# Nanobody replacements against a bacterial nucleotidyltransferase domain

The surface covered by this nanobody ran from a partly hydrophobic helix, across a polar strand, to an acidic loop. It belonged to a bacterial polymerase beta nucleotidyltransferase domain-containing protein. None of these binders was made or assayed, and all structures and binding effects are predictions.

Target sequence: MIMSASNPYLEYWQKRQKEQQEYNQKLAQEARKKLPPVIDYLKENFPITKIILFGSLVKGKFQETSDIDLAVAGIPPERFFQALGKVNLISDHQIDLKPIEDLEPHFLKRVLQTGECLYASDECQ

Starting nanobody: QLQLVESGGGLVQAGGSMRLSCAASRNIANFLVGWHRQAPGKQRELVAKILRGRTNYADSVKGRFTISRDNTKNTVYLQMNSLKVEDTAVYYCAAFDGRTVEFYWGQGTQVTVSS

In silico complex, binder last:
Amino acid sequence: MIMSASNPYLEYWQKRQKEQQEYNQKLAQEARKKLPPVIDYLKENFPITKIILFGSLVKGKFQETSDIDLAVAGIPPERFFQALGKVNLISDHQIDLKPIEDLEPHFLKRVLQTGECLYASDECQ
Amino acid sequence: QLQLVESGGGLVQAGGSMRLSCAASRNIANFLVGWHRQAPGKQRELVAKILRGRTNYADSVKGRFTISRDNTKNTVYLQMNSLKVEDTAVYYCAAFDGRTVEFYWGQGTQVTVSS
Repeated sequence: MIMSASNPYLEYWQKRQKEQQEYNQKLAQEARKKLPPVIDYLKENFPITKIILFGSLVKGKFQETSDIDLAVAGIPPERFFQALGKVNLISDHQIDLKPIEDLEPHFLKRVLQTGECLYASDECQ
Repeated sequence: QLQLVESGGGLVQAGGSMRLSCAASRNIANFLVGWHRQAPGKQRELVAKILRGRTNYADSVKGRFTISRDNTKNTVYLQMNSLKVEDTAVYYCAAFDGRTVEFYWGQGTQVTVSS
């Protein structure tokens, strides 16, 4: 019996892709478990009006090298670096905070259209 | 105590490049370090940060600015390429020590981009 030259290569790549997808899904689940304490910290320490999850975690493309992307409204600009530093103490995955107030209009539109609202002082709608 | 000293600012023509340095008085390898800028009449804005080898950038500078770190010199750099007049600002280095929960700011360095 001769192994086909194409079968071992194709099977190898397919197996690696499936294993990577399963690993990435587990990473995403673990990353999401860290969101409630981050949200609680932000709400307790700043006049937060909105927190939106966006980027690879929402798109199902979260990987080991991915950050957790949060768009946040209500952090005073002079305290923004403090917030960034503190949330990165809470989560094992690095968190990138984006102040909604400073987002360029086309990027903000995309975040609002494709993001997952985690908190709003009014309503997540 | 930690002292941060920025250097490398000055006058540059639009389209040009400049590298800023943030020299720390002691080891900052495990610190969150951020470059911020403040243009006249504007609020201070984080433009780039580095933490545990990971970097992030403001939308306005992505693709043009690069933050990096040389731990042998306790220095963090901001390489600024394709500079625009709107990049004119005082640039500040800030560091956060997660172990002691302490924040440190440099004195700032002026960057002026002329057309």

Numbering is sequential along each chain and follows no antibody scheme. On the target helix, F81 was surrounded by binder L32, H36, L46, A94 and F103, while G85 and L89 lay under binder F96. The binder's CDR2 reached across target Q94, D96 and K98, in and beside the strand, to the loop containing T65, S66 and D67. Each round made replacements in the running best and was compared with it.

## CDR3 on the helix

Round 1 made the replacement F103I in CDR3, where the phenylalanine had rested against target F81 and Q82. Predicted affinity increased greatly, and the variant became the running best. Isoleucine kept those neighbours, while binder L46 gained contact with target F80 and binder F96 with target K86. The smaller side chain may have let the surrounding surface settle closer to the helix.

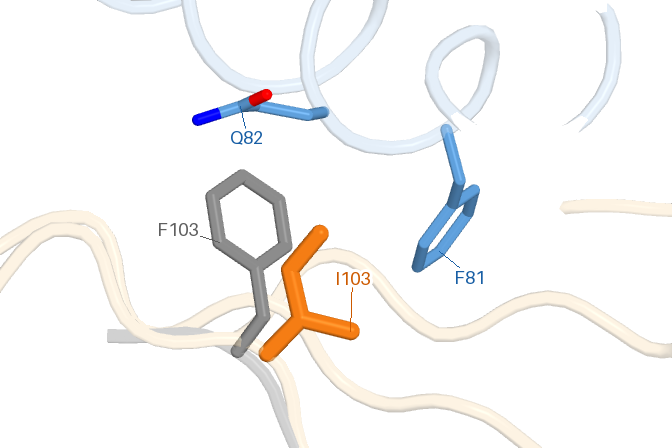
F103I beside target F81 and Q82, with the old side chain in gray, the new one in orange and target residues in blue. Throughout, dashed lines are the polar contacts of just the one model drawn; the text goes by what most predictions agree on, which may be fewer bonds.

Round 2 tried F96Y, adding a hydroxyl to the CDR3 ring that lay over target G85, K86 and L89. Computed binding went down sharply, and the binder could not be placed with confidence. Glycine lets a ring approach a helix closely, so there may have been neither room nor a hydrogen-bond partner for the hydroxyl.

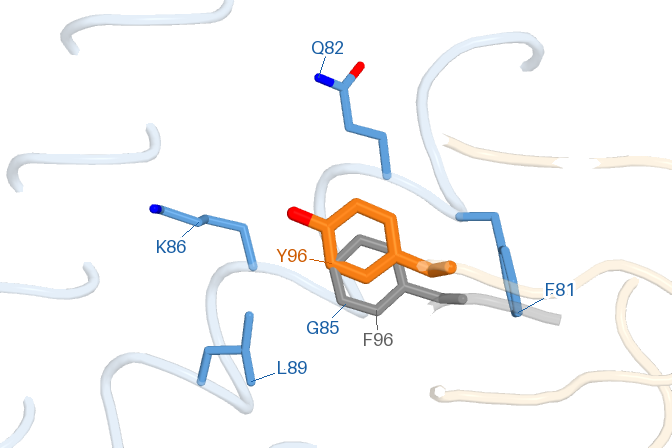
F96Y with target F81, Q82, G85, K86 and L89.

## CDR2 and the margins of the helix

Round 3 combined L51K and R52G in CDR2. Binder L51 had packed against target N88 and Q94, with a backbone hydrogen bond to Q94, which R52 only grazed. The pair was far less likely to bind, by the model. No reliable arrangement emerged, and either the lost leucine packing or a more flexible loop could have contributed.

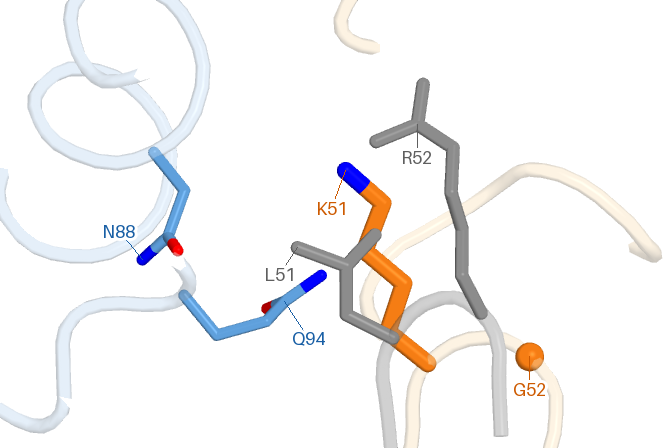
L51K and R52G beside target N88 and Q94.

Round 4 paired V33W in CDR1 with R54I in CDR2. Binder V33 had scarcely met target F81. R54 had formed a salt bridge with target D67, hydrogen-bonded to the backbone of E64, T65 and S66, and leaned on T65 and Q94. The modelled interaction got weaker.

W33 remained marginal, I54 kept only the Q94 packing, and binder N56 lost its bond to target D67 and its packing on D96. New contacts from binder F31 to target N88 and L89, and a salt bridge from binder K49 to target D96, did not compensate. A looser hold on the acidic loop was the likely cost, although the tryptophan's effect was not separated.

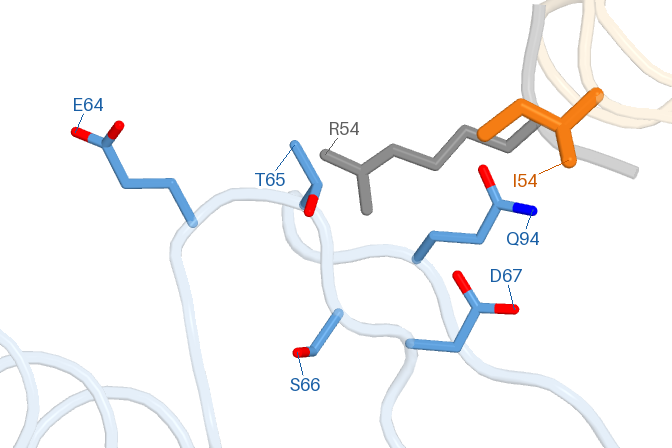
R54I with target E64, T65, S66, D67 and Q94.

In round 5, V33K accompanied V101A. Binder V33 had sat at the fringe of target F81, and V101 in CDR3 had touched target K86. Predicted affinity decreased steeply, with no dependable pose. Lysine may have disturbed the nanobody's own packing, or alanine may have removed useful support at the helix.

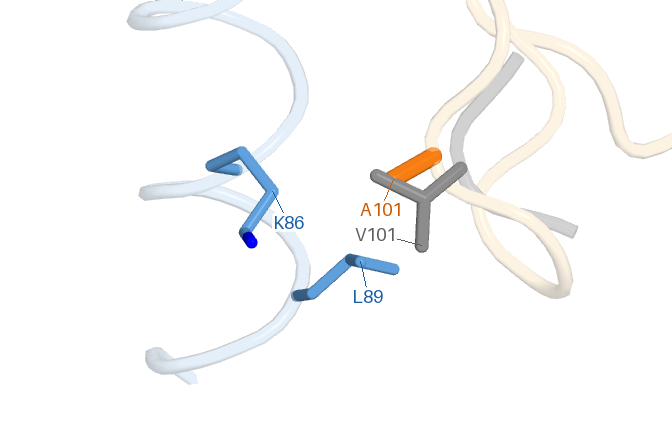
V101A laid onto the earlier design's pose, with target K86 and L89.

Round 6 made L51D, putting a short acid where leucine had met target N88 and Q94. The variant scored far below the running best in predicted binding, and its placement was uncertain. Aspartate probably could not reproduce the leucine's packing, and its charge would be costly to shield from water.

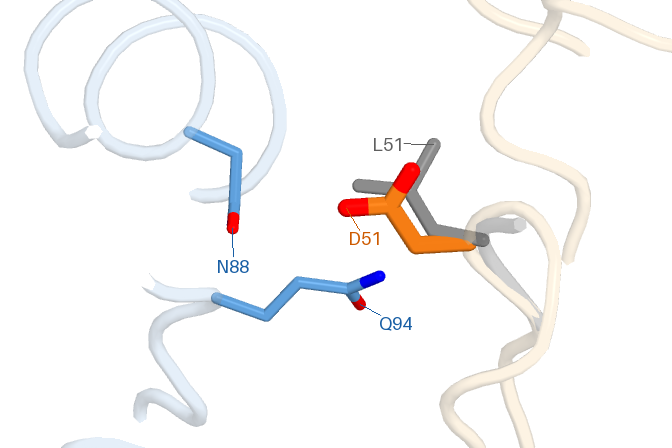
L51D laid onto the earlier design's pose, with target N88 and Q94.

Round 7 introduced N56D in CDR2, where asparagine had hydrogen-bonded to target D67 and D96 and rested on D96. Computed binding fell a long way, leaving no trustworthy complex. Aspartate has nearly the same shape, so the likely causes were the lost hydrogen-bond donor and a negative charge facing the target's acids.

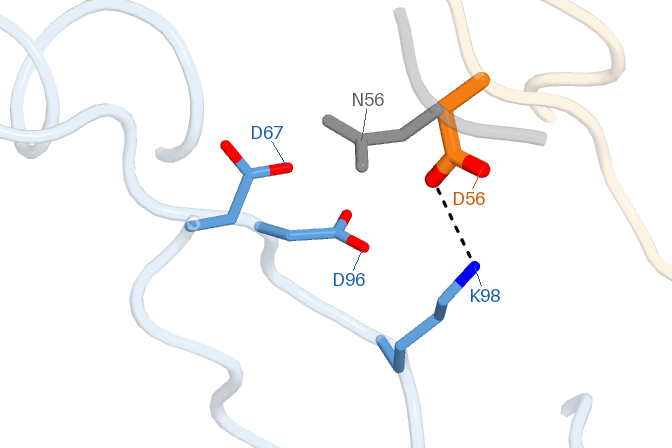
N56D with target D67, D96 and K98.

Round 8 tried N56Q, lengthening the side chain that had bonded to target D67 and D96 while keeping its amide. The modelled interaction became much weaker, and the binder found no convincing position. Taken with N56D, this suggested that the site needed both a donor and the short reach of asparagine.

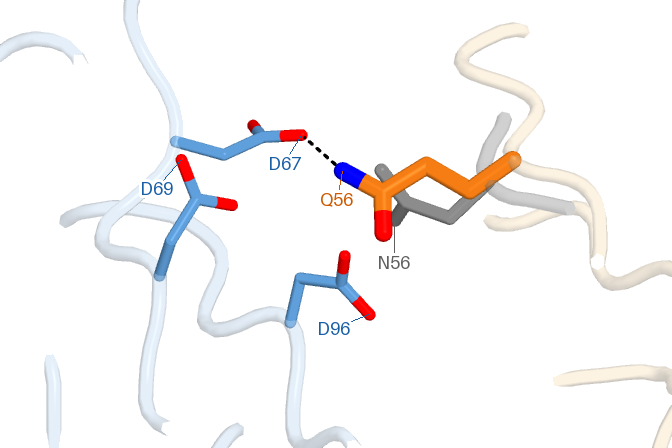
N56Q with target D67, D69 and D96.

Round 9 joined L32W in CDR1 to F96M in CDR3. Leucine had contacted target F81 and L84, and phenylalanine had covered G85, K86 and L89. By the model, binding became far less likely, and the geometry was unresolved. Tryptophan may have crowded the helix, or methionine may have been a poor substitute for a flat ring.

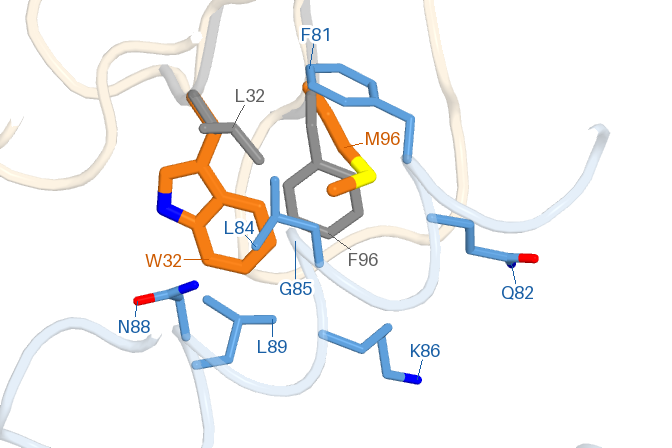
F96M and L32W laid onto the earlier design's pose, with target residues including F81, L84, G85 and L89.

Round 10 tested L51K alone, changing the contact with target N88 and Q94 while retaining binder R52. Predicted affinity dropped heavily, with no reliable pose, so the lysine was damaging even without R52G. Since both positive and negative replacements had fared badly, position 51 appeared to need uncharged packing despite its polar neighbours.

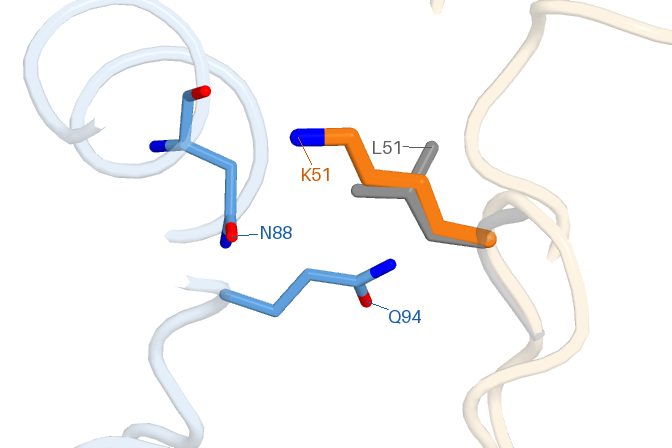
L51K laid onto the earlier design's pose, with target N88 and Q94.

## The loop, the strand and the adjoining helix

Round 11 made R54K and Y57F in CDR2. Arginine had engaged target E64 through D67 and Q94, while binder Y57 had made a backbone hydrogen bond to target K98. Computed binding was essentially unchanged, and the running best still carried only F103I.

K54 kept the D67 salt bridge, the bond to the T65 backbone and the packing on T65 and Q94, but lost the bonds to E64 and S66. F57 preserved the K98 bond. Set beside R54I, this suggested that positive charge mattered more than arginine's full hydrogen-bond network.

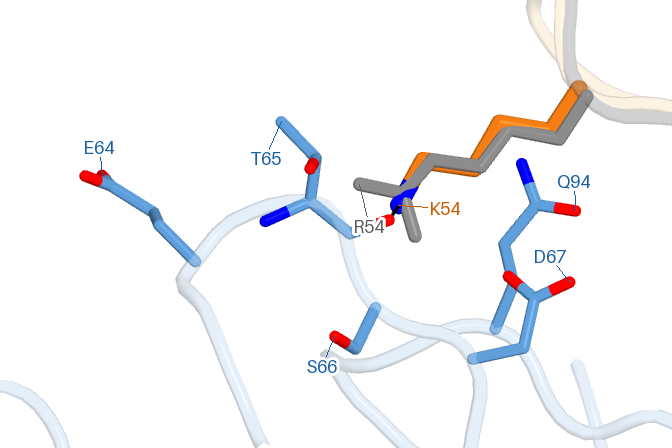
R54K with target E64, T65, S66, D67 and Q94.

Round 12 combined K49Y in CDR2 with G98M in CDR3. Lysine had hydrogen-bonded to target Q94, and glycine had hardly reached target L89. The modelled interaction got much stronger, and both replacements joined F103I in the running best.

Y49 packed against target L84 and hydrogen-bonded to D96, while M98 covered target N88 and L89. Binder F96 gained contact with target F81 and Q82, although I103 left F81. Tyrosine plausibly suited the boundary between hydrophobic helix and polar strand, and methionine filled space that glycine had left open. Neither could be credited alone.

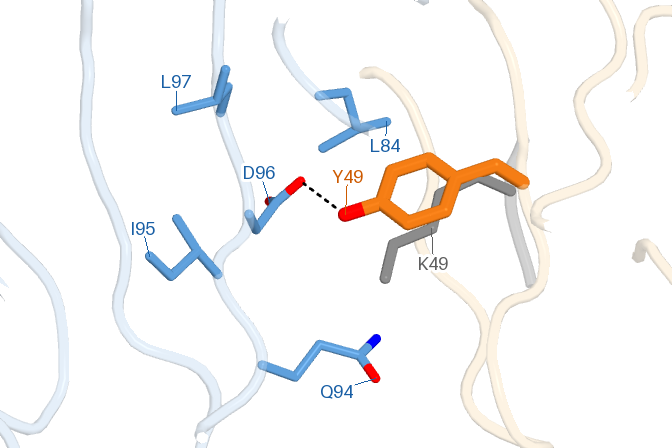
K49Y with target L84, Q94, I95, D96 and L97.

Round 13 made L32V, shortening the CDR1 side chain that had touched target F81 and L84. Predicted affinity decreased. Valine retained F81 but no longer reached L84. Binder Y49 and L51 picked up helix contacts, while binder Q43 lost target P77 and R54 lost part of its hold on the loop. Leucine's length may have helped seat the whole binder.

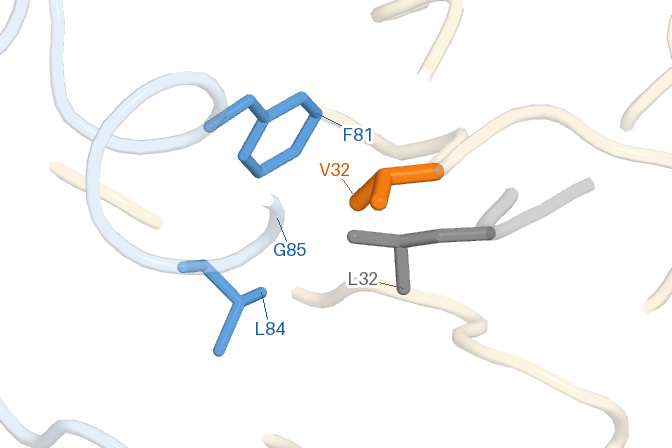
L32V beside target F81, L84 and G85.

Round 14 tried A95S at a CDR3 position that had only brushed target F81. Predicted binding stayed about level, and the replacement was not kept. Serine was just as peripheral, which probably explained the tolerance. Binder D59 no longer sat near the like charge of target E104, but this brought no evident benefit.

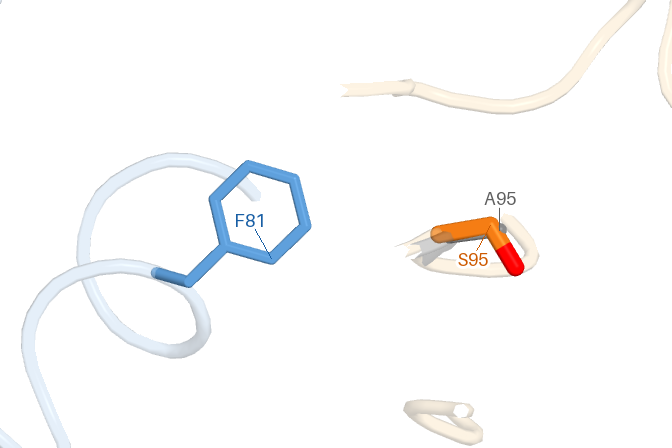
A95S beside target F81.

Round 15 paired Y49K with M98A. Tyrosine had linked target L84 and D96, and methionine had lain against N88 and L89. Computed binding went down markedly. K49 still touched L84 but bonded to Q94 in place of D96, A98 reached only L89, and binder F96 lost target K86. This supported the value of the tyrosine and methionine together without separating their contributions.

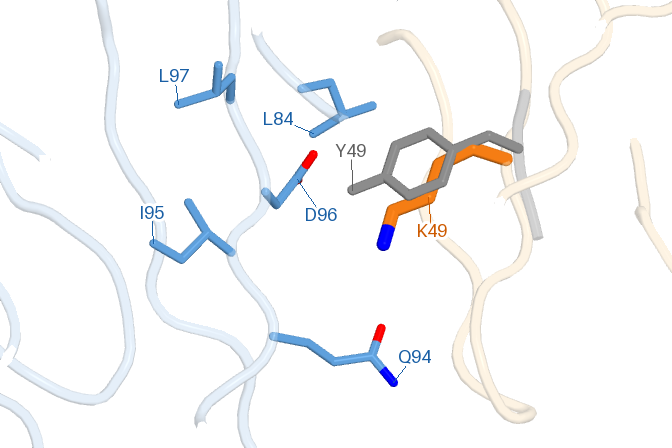
Y49K with target L84, Q94, I95, D96 and L97.

Round 16 combined L51Y and F96N. Leucine had rested on target N88 and Q94, while phenylalanine had spanned F81, Q82, G85, K86 and L89. The variant was much less likely to bind, by the model, and yielded no credible pose. Asparagine probably gave up broad helix packing, and tyrosine may have been too bulky at position 51, but there were no contacts to confirm either idea.

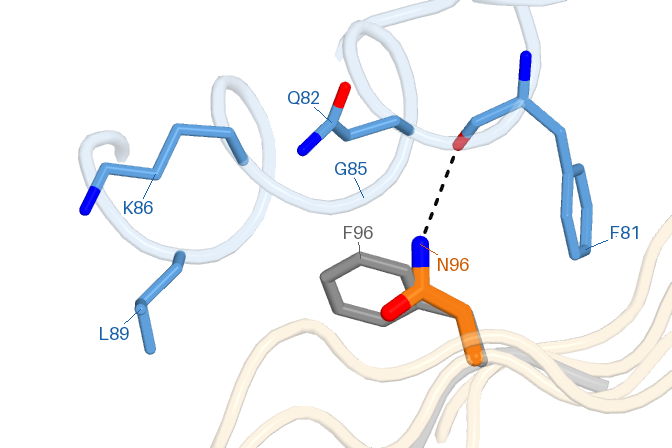
F96N with target F81, Q82, G85, K86 and L89.

## The whole interface

The best design overall came from round 12 and carried K49Y, G98M and F103I. Its predicted binding was far above that of the start, and its interface was modelled with confidence.

Final nanobody: QLQLVESGGGLVQAGGSMRLSCAASRNIANFLVGWHRQAPGKQRELVAYILRGRTNYADSVKGRFTISRDNTKNTVYLQMNSLKVEDTAVYYCAAFDMRTVEIYWGQGTQVTVSS

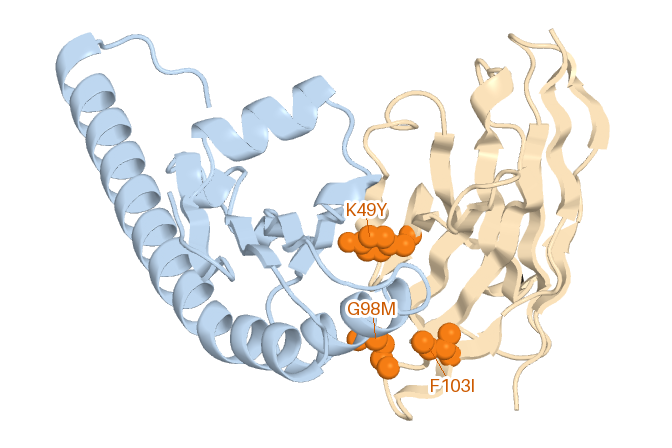
The final complex, with the target in pale blue, the binder in pale orange and side chains that differ from the start as orange spheres.

Along the target helix from F81 to L89, the predictions favored well-fitted hydrophobic side chains on the binder: leucine at 32 to reach L84, phenylalanine at 96 over G85, and isoleucine in preference to phenylalanine at 103. They also favored, as a pair, tyrosine at 49 between target L84 and D96 and methionine at 98 against N88 and L89. Binder H36, L46 and A94 contacted target F81 but were never varied.

Toward the strand and acidic loop, the predictions favored leucine at binder position 51, asparagine at 56 and a positive side chain, arginine or lysine, at 54. The clearest things to avoid were a charge of either sign at 51, an acid or longer amide at 56, a ring hydroxyl at 96 and a shorter side chain at 32. Tryptophan at 32, larger residues at 33, isoleucine at 54, nonaromatic residues at 96 and alanine at 101 were disfavored only in combinations, so their individual costs remained uncertain.